# Antibody mutations against a DUF4440 protein

The target is a DUF4440 domain-containing protein from Caenorhabditis elegans: MLVLRLFNTQKARLSQLPKASNEIVKDFISKLANAAGSRDKLSDCFTHDFQFFGCGYTVNKAPFVEKHLATPNPEPLIPKCSSFNGNDSKISFTASHQDGPRENIVDLVISREEKDSPWRLQSGKITNCP

The starting antibody Fv, numbered sequentially along each chain: VH: EVQLQESGPSLVKPSQTLSLTCSVTGDSVTRKAQSWIRKFPGNKLEYMGYISKRGRTGYHPSLKSRISITRDTSKNQYYLQLNSVTTEDTATYYCARSELVYWGQGTSVTVSS VL: DIVLTQSPATLSVTPGDSVSLSCRASQSIYGKLHWYQQKSHESPRLLIKYASQSFSGIPSRFSGSGSGTDFTLSINSVETEDFGMYFCQQDDDRTVTFGGGTKLEIK

Co-folded model of the target and the binder:
């Protein structure tokens, strides 16, 4: 009786292991790609305070979303590495993105408000500026 | 220092394929994207397309049906092919790299009967 | 395609004059605007990147400004070596486009 209770409790804990950060990033990139063509779905992939830091310029959420809506068949984000930022509510990851002849290396942060909240892109920064 | 040099024919007949070579020295063609640009009579520049460091290409929409950009990493060269040329393809052709920082000296191509 | 409109088409000046060249984009390109010089029988030379960042080795008399849709290249005290063509270029929309050019010529 006691051994079966301990085994069942341990098994339940193992089945609740959280996703690795790279799996969460992969799922988020897919969600972002599937949101193309829908303003509401795409806008919901970003935090309201989202900023993108380019090479000598900054783009806020609204114009960033509009640019993506206007871009058919966007080039994919190719993720490299990721890690949680101190707790399980933020993930930093590095990705590459082909922007015409330019390959950008971008540091990105996704965040969620609560454990069951959707992940949203909070920031992006190009790190391979000339 | 990175240097680029275009080579190829200066005269091509209509309906033929224009083939140009860009030879790169001072760095590998696989470290940066490589581009082709042309300058028409009248000083108009047109970006033709690129090949990325990973070998992916992107082309100007008006050229997409007849342009090909390829490379040979063992020779450290990349190439332009433009099919079915007309007199309107008469231009000076440049190869360029590193976000159009390094340019070749250009090669003049005339398309004429 | 993003259209870049350069004005004036030709600018006739005397060495020592200060000039401004205009480039206007058909839609916002933020600061993704670059300036090139091309002299006769030479290849284009990068002057300014990202609207206002002078490229290495470019004389300080060249400067750039602007953002969004309106951009300016300024040449303070034109020198005889500065005559030639000037092009703006953008790379905000996966396609790269050039302006039609401004010819800077001696008066």
């Amino acid at each position: 009786m006691l051994v079966l209770r301990l085994f069942n409790t341990q098994k339940a804990r193992l089945s609740q292991l959280p996703k690795a950060s790279n799996e969460i990033v992969k799922d988020f990139i897919s969600k972002l790609a599937n949101a193309a063509g829908s303003r509401d779905k795409l806008s919901d992939c970003f935090t309201h305070d989202f900023q993108f830091f380019g090479c000598g310029y900054t783009v806020n959420k609204a114009p960033f979303v509009e640019k993506h809506l206007a871009t058919p068949n966007p080039e994919p984000l190719i993720p490299k590495c990721s890690s949680f930022n101190g707790n399980d509510s933020k993930i930093s990851f590095t990705a590459s993105h082909q922007d015409g002849p330019r390959e950008n290396i971008v540091d990105l942060v996704i965040s969620r408000e609560e454990k069951d909240s959707p992940w949203r892109l909070q920031s992006g920064k190009i790190t391979n500026c000339p | 220092e990175v240097q680029l040099q275009e080579s190829g024919p200066s005269l091509v007949k209509p309906s033929q394929t224009l083939s140009l070579t860009c030879s790169v020295t001072g760095d590998s063609v696989t470290r940066k994207a490589q581009s082709w640009i042309r300058k028409f009579p009248g000083n108009k520049l047109e970006y033709m397309g690129y090949i990325s460091k990973r070998g992916r290409t992107g082309y100007h929409p008006s050229l997409k049906s007849r342009i090909s950009i390829t490379r040979d990493t063992s020779k450290n060269q990349y190439y332009l092919q433009l099919n079915s040329v007309t007199t309107e393809d008469t231009a000076t052709y440049y190869c360029a790299r590193s976000e159009l920082v390094y340019w070749g000296q250009g090669t003049s191509v005339t398309v004429s009967s | 395609d993003i259209v870049l409109t350069q004005s004036p088409a030709t600018l006739s000046v005397t060495p020592g004059d200060s000039v401004s060249l205009s480039c206007r984009a058909s839609q916002s390109i933020y600061g993704k605007l670059h300036w090139y010089q091309q002299k006769s029988h030479e290849s284009p030379r990068l002057l300014i990147k990202y609207a206002s960042q002078s490229f290495s080795g470019i004389p300080s008399r060249f400067s750039g400004s602007g953002s969004g849709t309106d951009f300016t290249l300024s040449i303070n005290s034109v020198e005889t070596e500065d005559f030639g063509m000037y092009f703006c270029q953008q790379d905000d929309d996966r396609t790269v486009t050039f302006g039609g050019g401004t010819k800077l010529e001696i008066k």

All structures and binding outcomes here are computed predictions, untested by experiment.

## Heavy-chain Y to D at position 50

Problem: In the starting design, our current lead, heavy-chain Y50 packs against target G100 and P101. What happens with a small acid here?

Solution: The mutation is predicted to weaken binding. D50 hardly reaches either residue, suggesting that this uncharged patch needs a longer side chain to cover it.

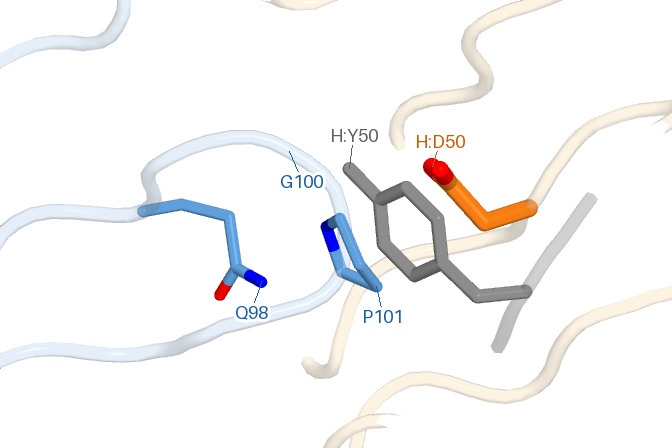
Heavy-chain Y to D at position 50 near target Q98, G100 and P101, with the old side chain gray, the new orange and the target blue. These views use one predicted model apiece and draw its polar contacts as dashes; the description keeps to bonds found in a majority of the models.

## Heavy-chain S to L at position 35 and K to N at 53; light-chain D to K at 91

Problem: S35 grazes target P101, K53 forms a salt bridge with target E103, and D91 brushes target D99. How does this mutant compare?

Solution: It ranks far worse. L35 and K91 both meet target P101, and K91 pairs with target D99, but N53 offers target E103 only a hydrogen bond. Light-chain K32 and Y50 also lose their bonds to target D99 and R102, respectively. The losses may outweigh the gains, though no mutation can be singled out.

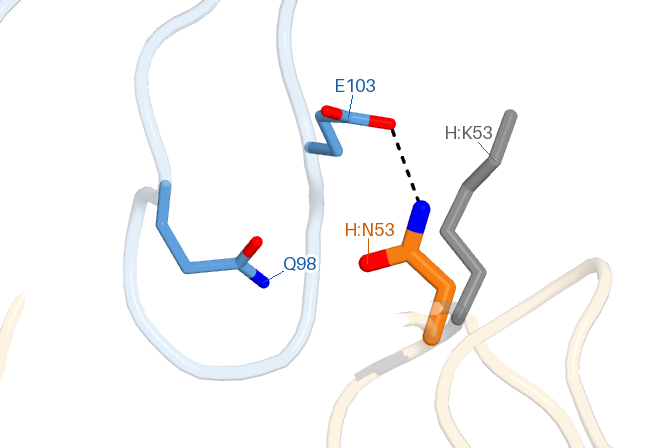
Heavy-chain K to N at position 53, with target Q98 and E103.

## Light-chain Y to L at position 30 and Y to W at 50

Problem: Y30 rests on target Y57 and V59. Y50 lies against target C55, Y57 and P130 and hydrogen-bonds to R102. Can other hydrophobic residues stand in?

Solution: Predicted binding is reduced. Both replacements keep the packing partners, and W50 also leans on target R102, but the hydrogen bond disappears. The missing hydroxyl may matter, as may the ring lost at position 30.

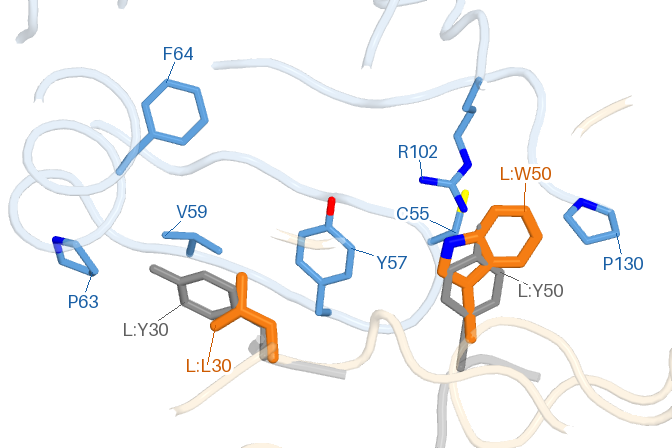
Light-chain Y to L at position 30 and Y to W at 50, with target C55, Y57, V59, R102 and P130.

## Heavy-chain K to Y at position 53; light-chain Y to W at 50

Problem: K53 pairs with target E103, while Y50 touches target C55, Y57, R102 and P130. What do bulkier aromatics bring?

Solution: The mutant comes out far behind in the prediction. Y53 packs against target Q98 and E103 without a salt bridge, and W50 retains only target C55 and P130. Extra bulk apparently cannot replace the polar bonds.

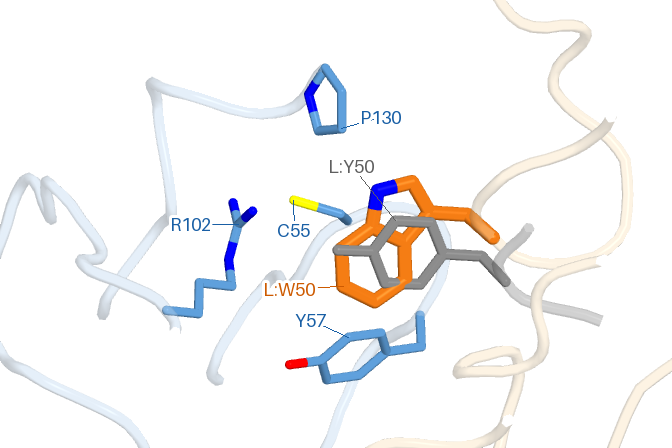
Light-chain Y to W at position 50, with target C55, Y57, R102 and P130.

## Heavy-chain S to L at position 52; light-chain Y to T at 30 and R to L at 94

Problem: S52 contacts target Q98, and Y30 covers target Y57 and V59. R94 touches target G100 and hydrogen-bonds to the backbone of P72 and N73. What follows from replacing all three?

Solution: Predicted binding is sharply reduced. The model cannot place the antibody reliably, so contacts offer no explanation.

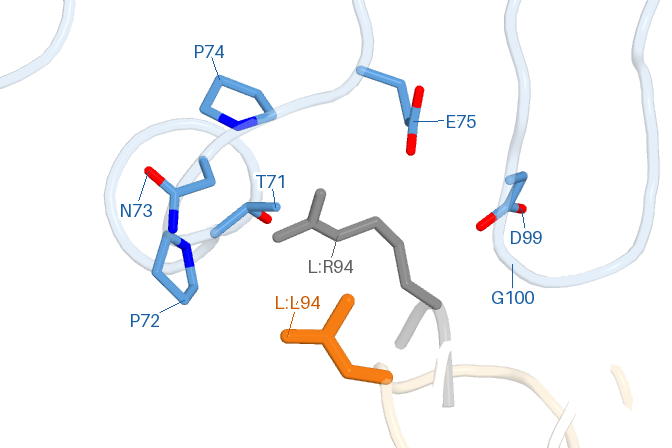
Light-chain R to L at position 94, with target P72, N73 and G100.

## Light-chain Y to S at position 30

Problem: The ring of Y30 sits on target Y57 and V59. Is a small side chain enough?

Solution: This mutation is predicted to be harmful. S30 only skims those residues, probably leaving their hydrophobic surface uncovered.

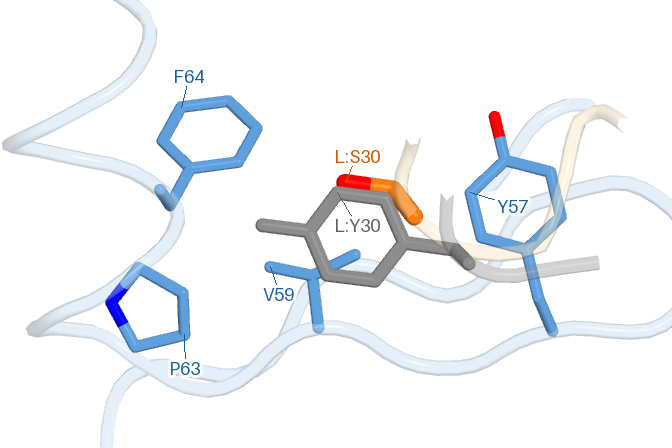
Light-chain Y to S at position 30, with target Y57 and V59.

## Light-chain R to A at position 94

Problem: R94 reaches target G100 and the backbone of P72 and N73. How much does that count?

Solution: The mutation is predicted to be harmless, although A94 makes no lasting target contact. The arginine's hydrogen bonds may barely repay the cost of displacing water and immobilizing a flexible side chain.

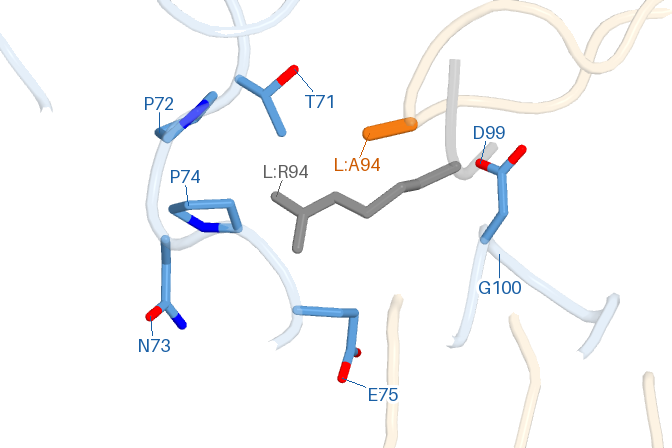
Light-chain R to A at position 94, with target P72, N73 and G100.

## Heavy-chain S to G at position 98; light-chain G to A at 31 and Q to T at 53

Problem: S98 has no stable target contact, G31 grazes target Y57, and Q53 brushes target C55 and G56. Do such marginal positions matter?

Solution: The mutant ranks better and becomes the current lead. A31 packs against target Y57, G98 just reaches target P101, and T53 loses touch. Heavy-chain Y50 gains a hydrogen bond to target E75, while light-chain K32 loses its salt bridge to target D99. The added methyl at position 31 plausibly helps, but its effect is not isolated.

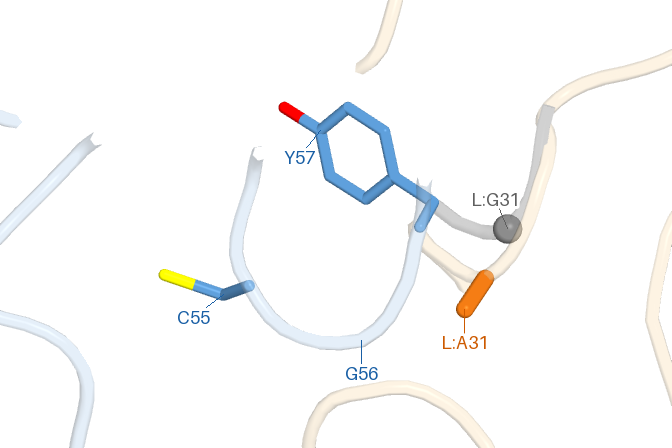
Light-chain G to A at position 31, with target C55, G56 and Y57.

## Heavy-chain A to I at position 33 and Y to S at 50; light-chain A to M at 31

Problem: A33 and Y50 both meet target P101, and Y50 also contacts target G100 and bonds to E75. A31 touches target Y57. Can side-chain volume be redistributed?

Solution: The mutant ranks far worse, and no dependable complex emerges. Crowding at the former alanines or loss of the ring could be responsible, but that is conjecture.

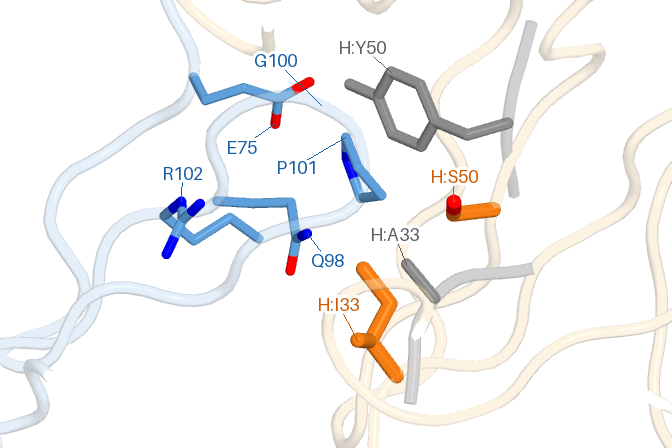
Heavy-chain A to I at position 33 and Y to S at 50, with target E75, G100 and P101.

## Heavy-chain A to P at position 33 and R to L at 56; light-chain R to S at 94

Problem: A33 touches target P101, R56 packs against target E75 and P76 with a salt bridge to E75, and R94 bonds to the target backbone at P72 and N73. Which way does the prediction move?

Solution: The mutant comes out behind. P33 keeps its contact, L56 scarcely meets target E75, and S94 disengages. Since alanine is tolerated at position 94, the lost salt bridge or proline's backbone constraint seems a likelier cause.

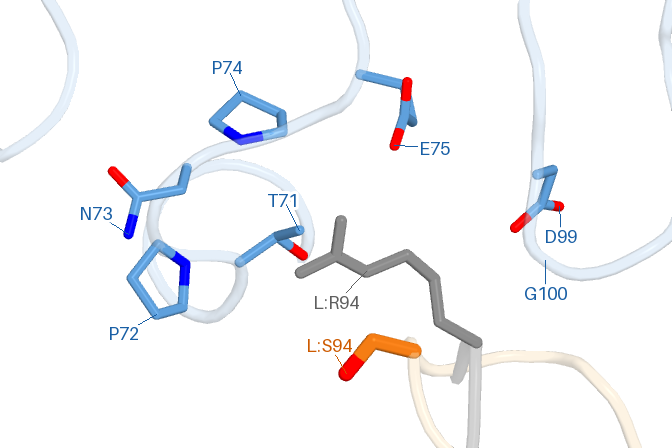
Light-chain R to S at position 94, with target P72, N73 and G100.

## Heavy-chain G to A at position 98; light-chain Y to R at 30 and D to T at 93

Problem: G98 grazes target P101, Y30 covers target Y57 and V59, and D93 lightly touches target K67. How does the trio fare?

Solution: It is predicted to weaken binding, although light-chain K32 regains its salt bridge to target D99. A98 and T93 make no consistent contact. R30 keeps target Y57 but leaves V59 and approaches K67, where like charges may repel.

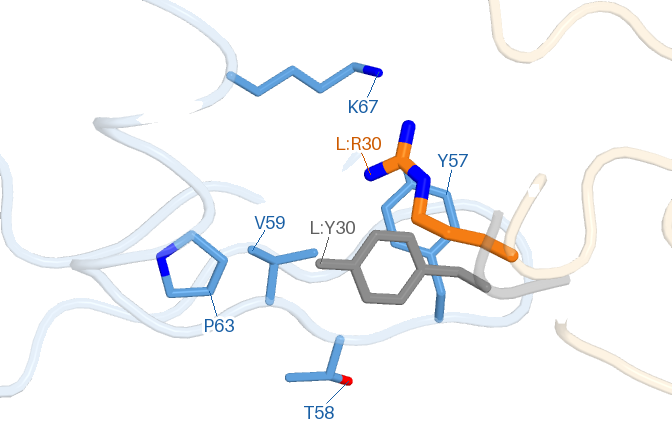
Light-chain Y to R at position 30, with target Y57, V59 and K67.

## Heavy-chain S to N at position 52

Problem: S52 lies against target Q98. What does a longer polar side chain do?

Solution: The mutation is predicted to strengthen binding and joins the current lead. N52 keeps that contact and hydrogen-bonds to target E75, a bond heavy-chain Y50 gives up. Heavy-chain K53 and R54 now pack against target Q98, and R54 forms a salt bridge with target E75. The amide may help position the whole loop.

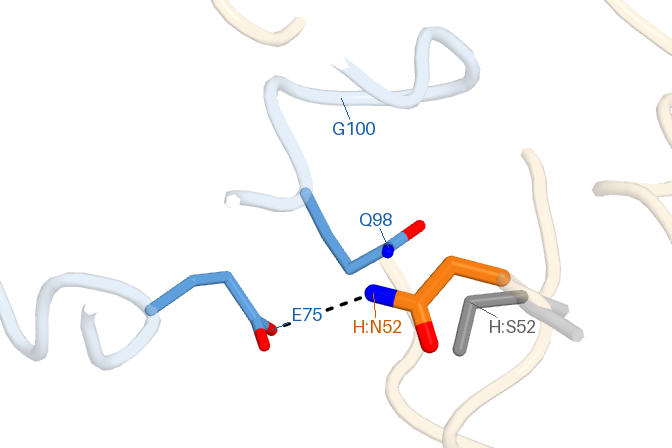
Heavy-chain S to N at position 52, with target E75, Q98 and G100.

## Light-chain Y to E at position 30

Problem: Y30 still covers target Y57 and V59. With target K67 in the neighborhood, does an acid suit?

Solution: Predicted binding is reduced. E30 touches only target Y57 and forms no salt bridge. Light-chain A31 loses target Y57, and light-chain R94 loses its bond to target N73. A charge seems a poor substitute for the ring.

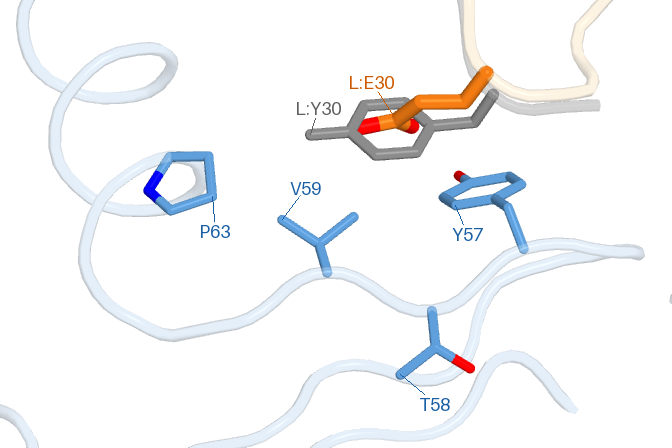
Light-chain Y to E at position 30, with target Y57 and V59.

## Heavy-chain E to D at position 99; light-chain V to L at 96

Problem: E99 packs against target R102, though its original salt bridge is absent in the current lead. V96 touches target P101. What comes of shortening one and lengthening the other?

Solution: The mutant comes out ahead in the prediction and becomes the current lead. Heavy-chain D99 keeps the packing and restores the salt bridge, while L96 stays on target P101. The shorter acid may align better, though leucine could also contribute.

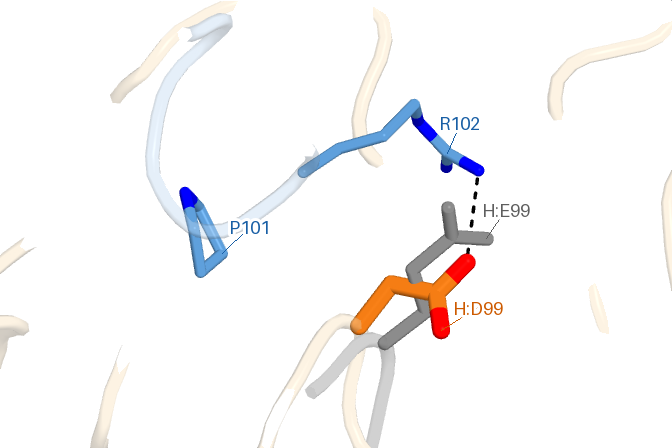
Heavy-chain E to D at position 99, with target P101 and R102.

## Heavy-chain Y to Q at position 50; light-chain D to E at 92 and R to L at 94

Problem: Y50 covers target G100 and P101, D92 holds target K67 by a salt bridge and a backbone hydrogen bond, and R94 bonds to target P72 and N73. What is the net effect?

Solution: Predicted binding is essentially unchanged, so the current lead stays. Q50 and E92 preserve their predecessors' contacts, while L94 merely brushes the target. Gains elsewhere, including light-chain K32 pairing with target D99, may offset heavy-chain K53 and R54 leaving target Q98.

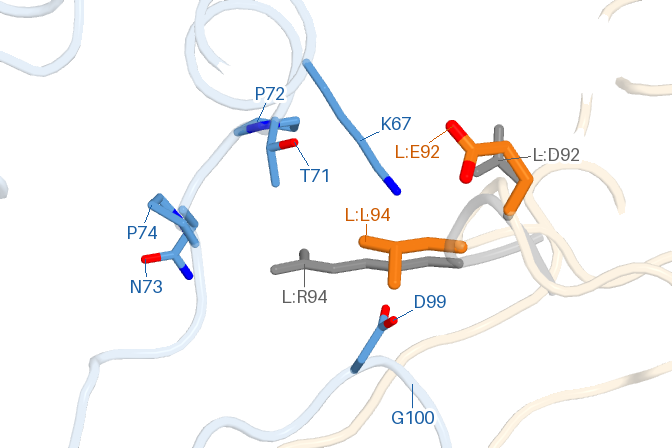
Light-chain D to E at position 92 and R to L at 94, with target K67, P72, N73 and G100.

## What this target wants

The best design carries heavy-chain N52, G98 and D99 with light-chain A31, T53 and L96. It ranks far better than the start, with a confidently modelled interface.

Its sequence is: VH: EVQLQESGPSLVKPSQTLSLTCSVTGDSVTRKAQSWIRKFPGNKLEYMGYINKRGRTGYHPSLKSRISITRDTSKNQYYLQLNSVTTEDTATYYCARGDLVYWGQGTSVTVSS VL: DIVLTQSPATLSVTPGDSVSLSCRASQSIYAKLHWYQQKSHESPRLLIKYASTSFSGIPSRFSGSGSGTDFTLSINSVETEDFGMYFCQQDDDRTLTFGGGTKLEIK

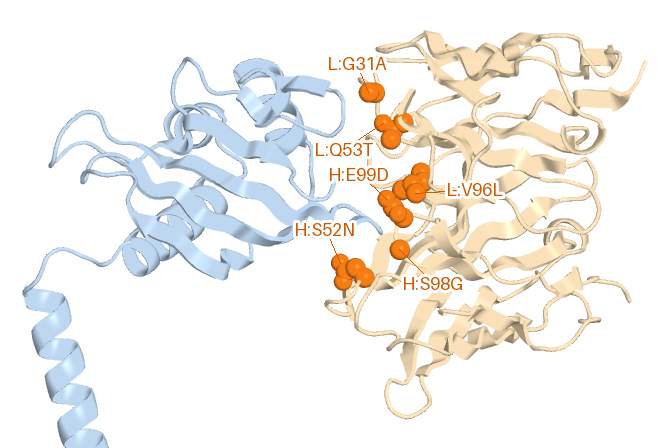
The final complex, with the target pale blue, the antibody pale orange and side chains that differ from the start as orange spheres.

The predictions favor covering two uncharged patches. Target Y57 and V59 suit an aromatic ring at light-chain position 30, with a small alanine at 31 beside it. Target P101 is cradled by heavy-chain A33 and Y50 and light-chain L96; glutamine at heavy-chain 50 also appears long enough.

They also favor matching the target's charges. Heavy-chain D99 and the hydroxyl of light-chain Y50 engage target R102, and an acid at light-chain 92 meets target K67. Heavy-chain K53 pairs with target E103, while the amide of heavy-chain N52 and the basic R54 and R56 gather around target E75.

Light-chain position 94 appears forgiving. The predictions argue against small or charged residues at light-chain 30 and aspartate at heavy-chain 50. On evidence from combined mutations only, they also discourage tryptophan at light-chain 50 and removing the positive charge at heavy-chain 53 or 56.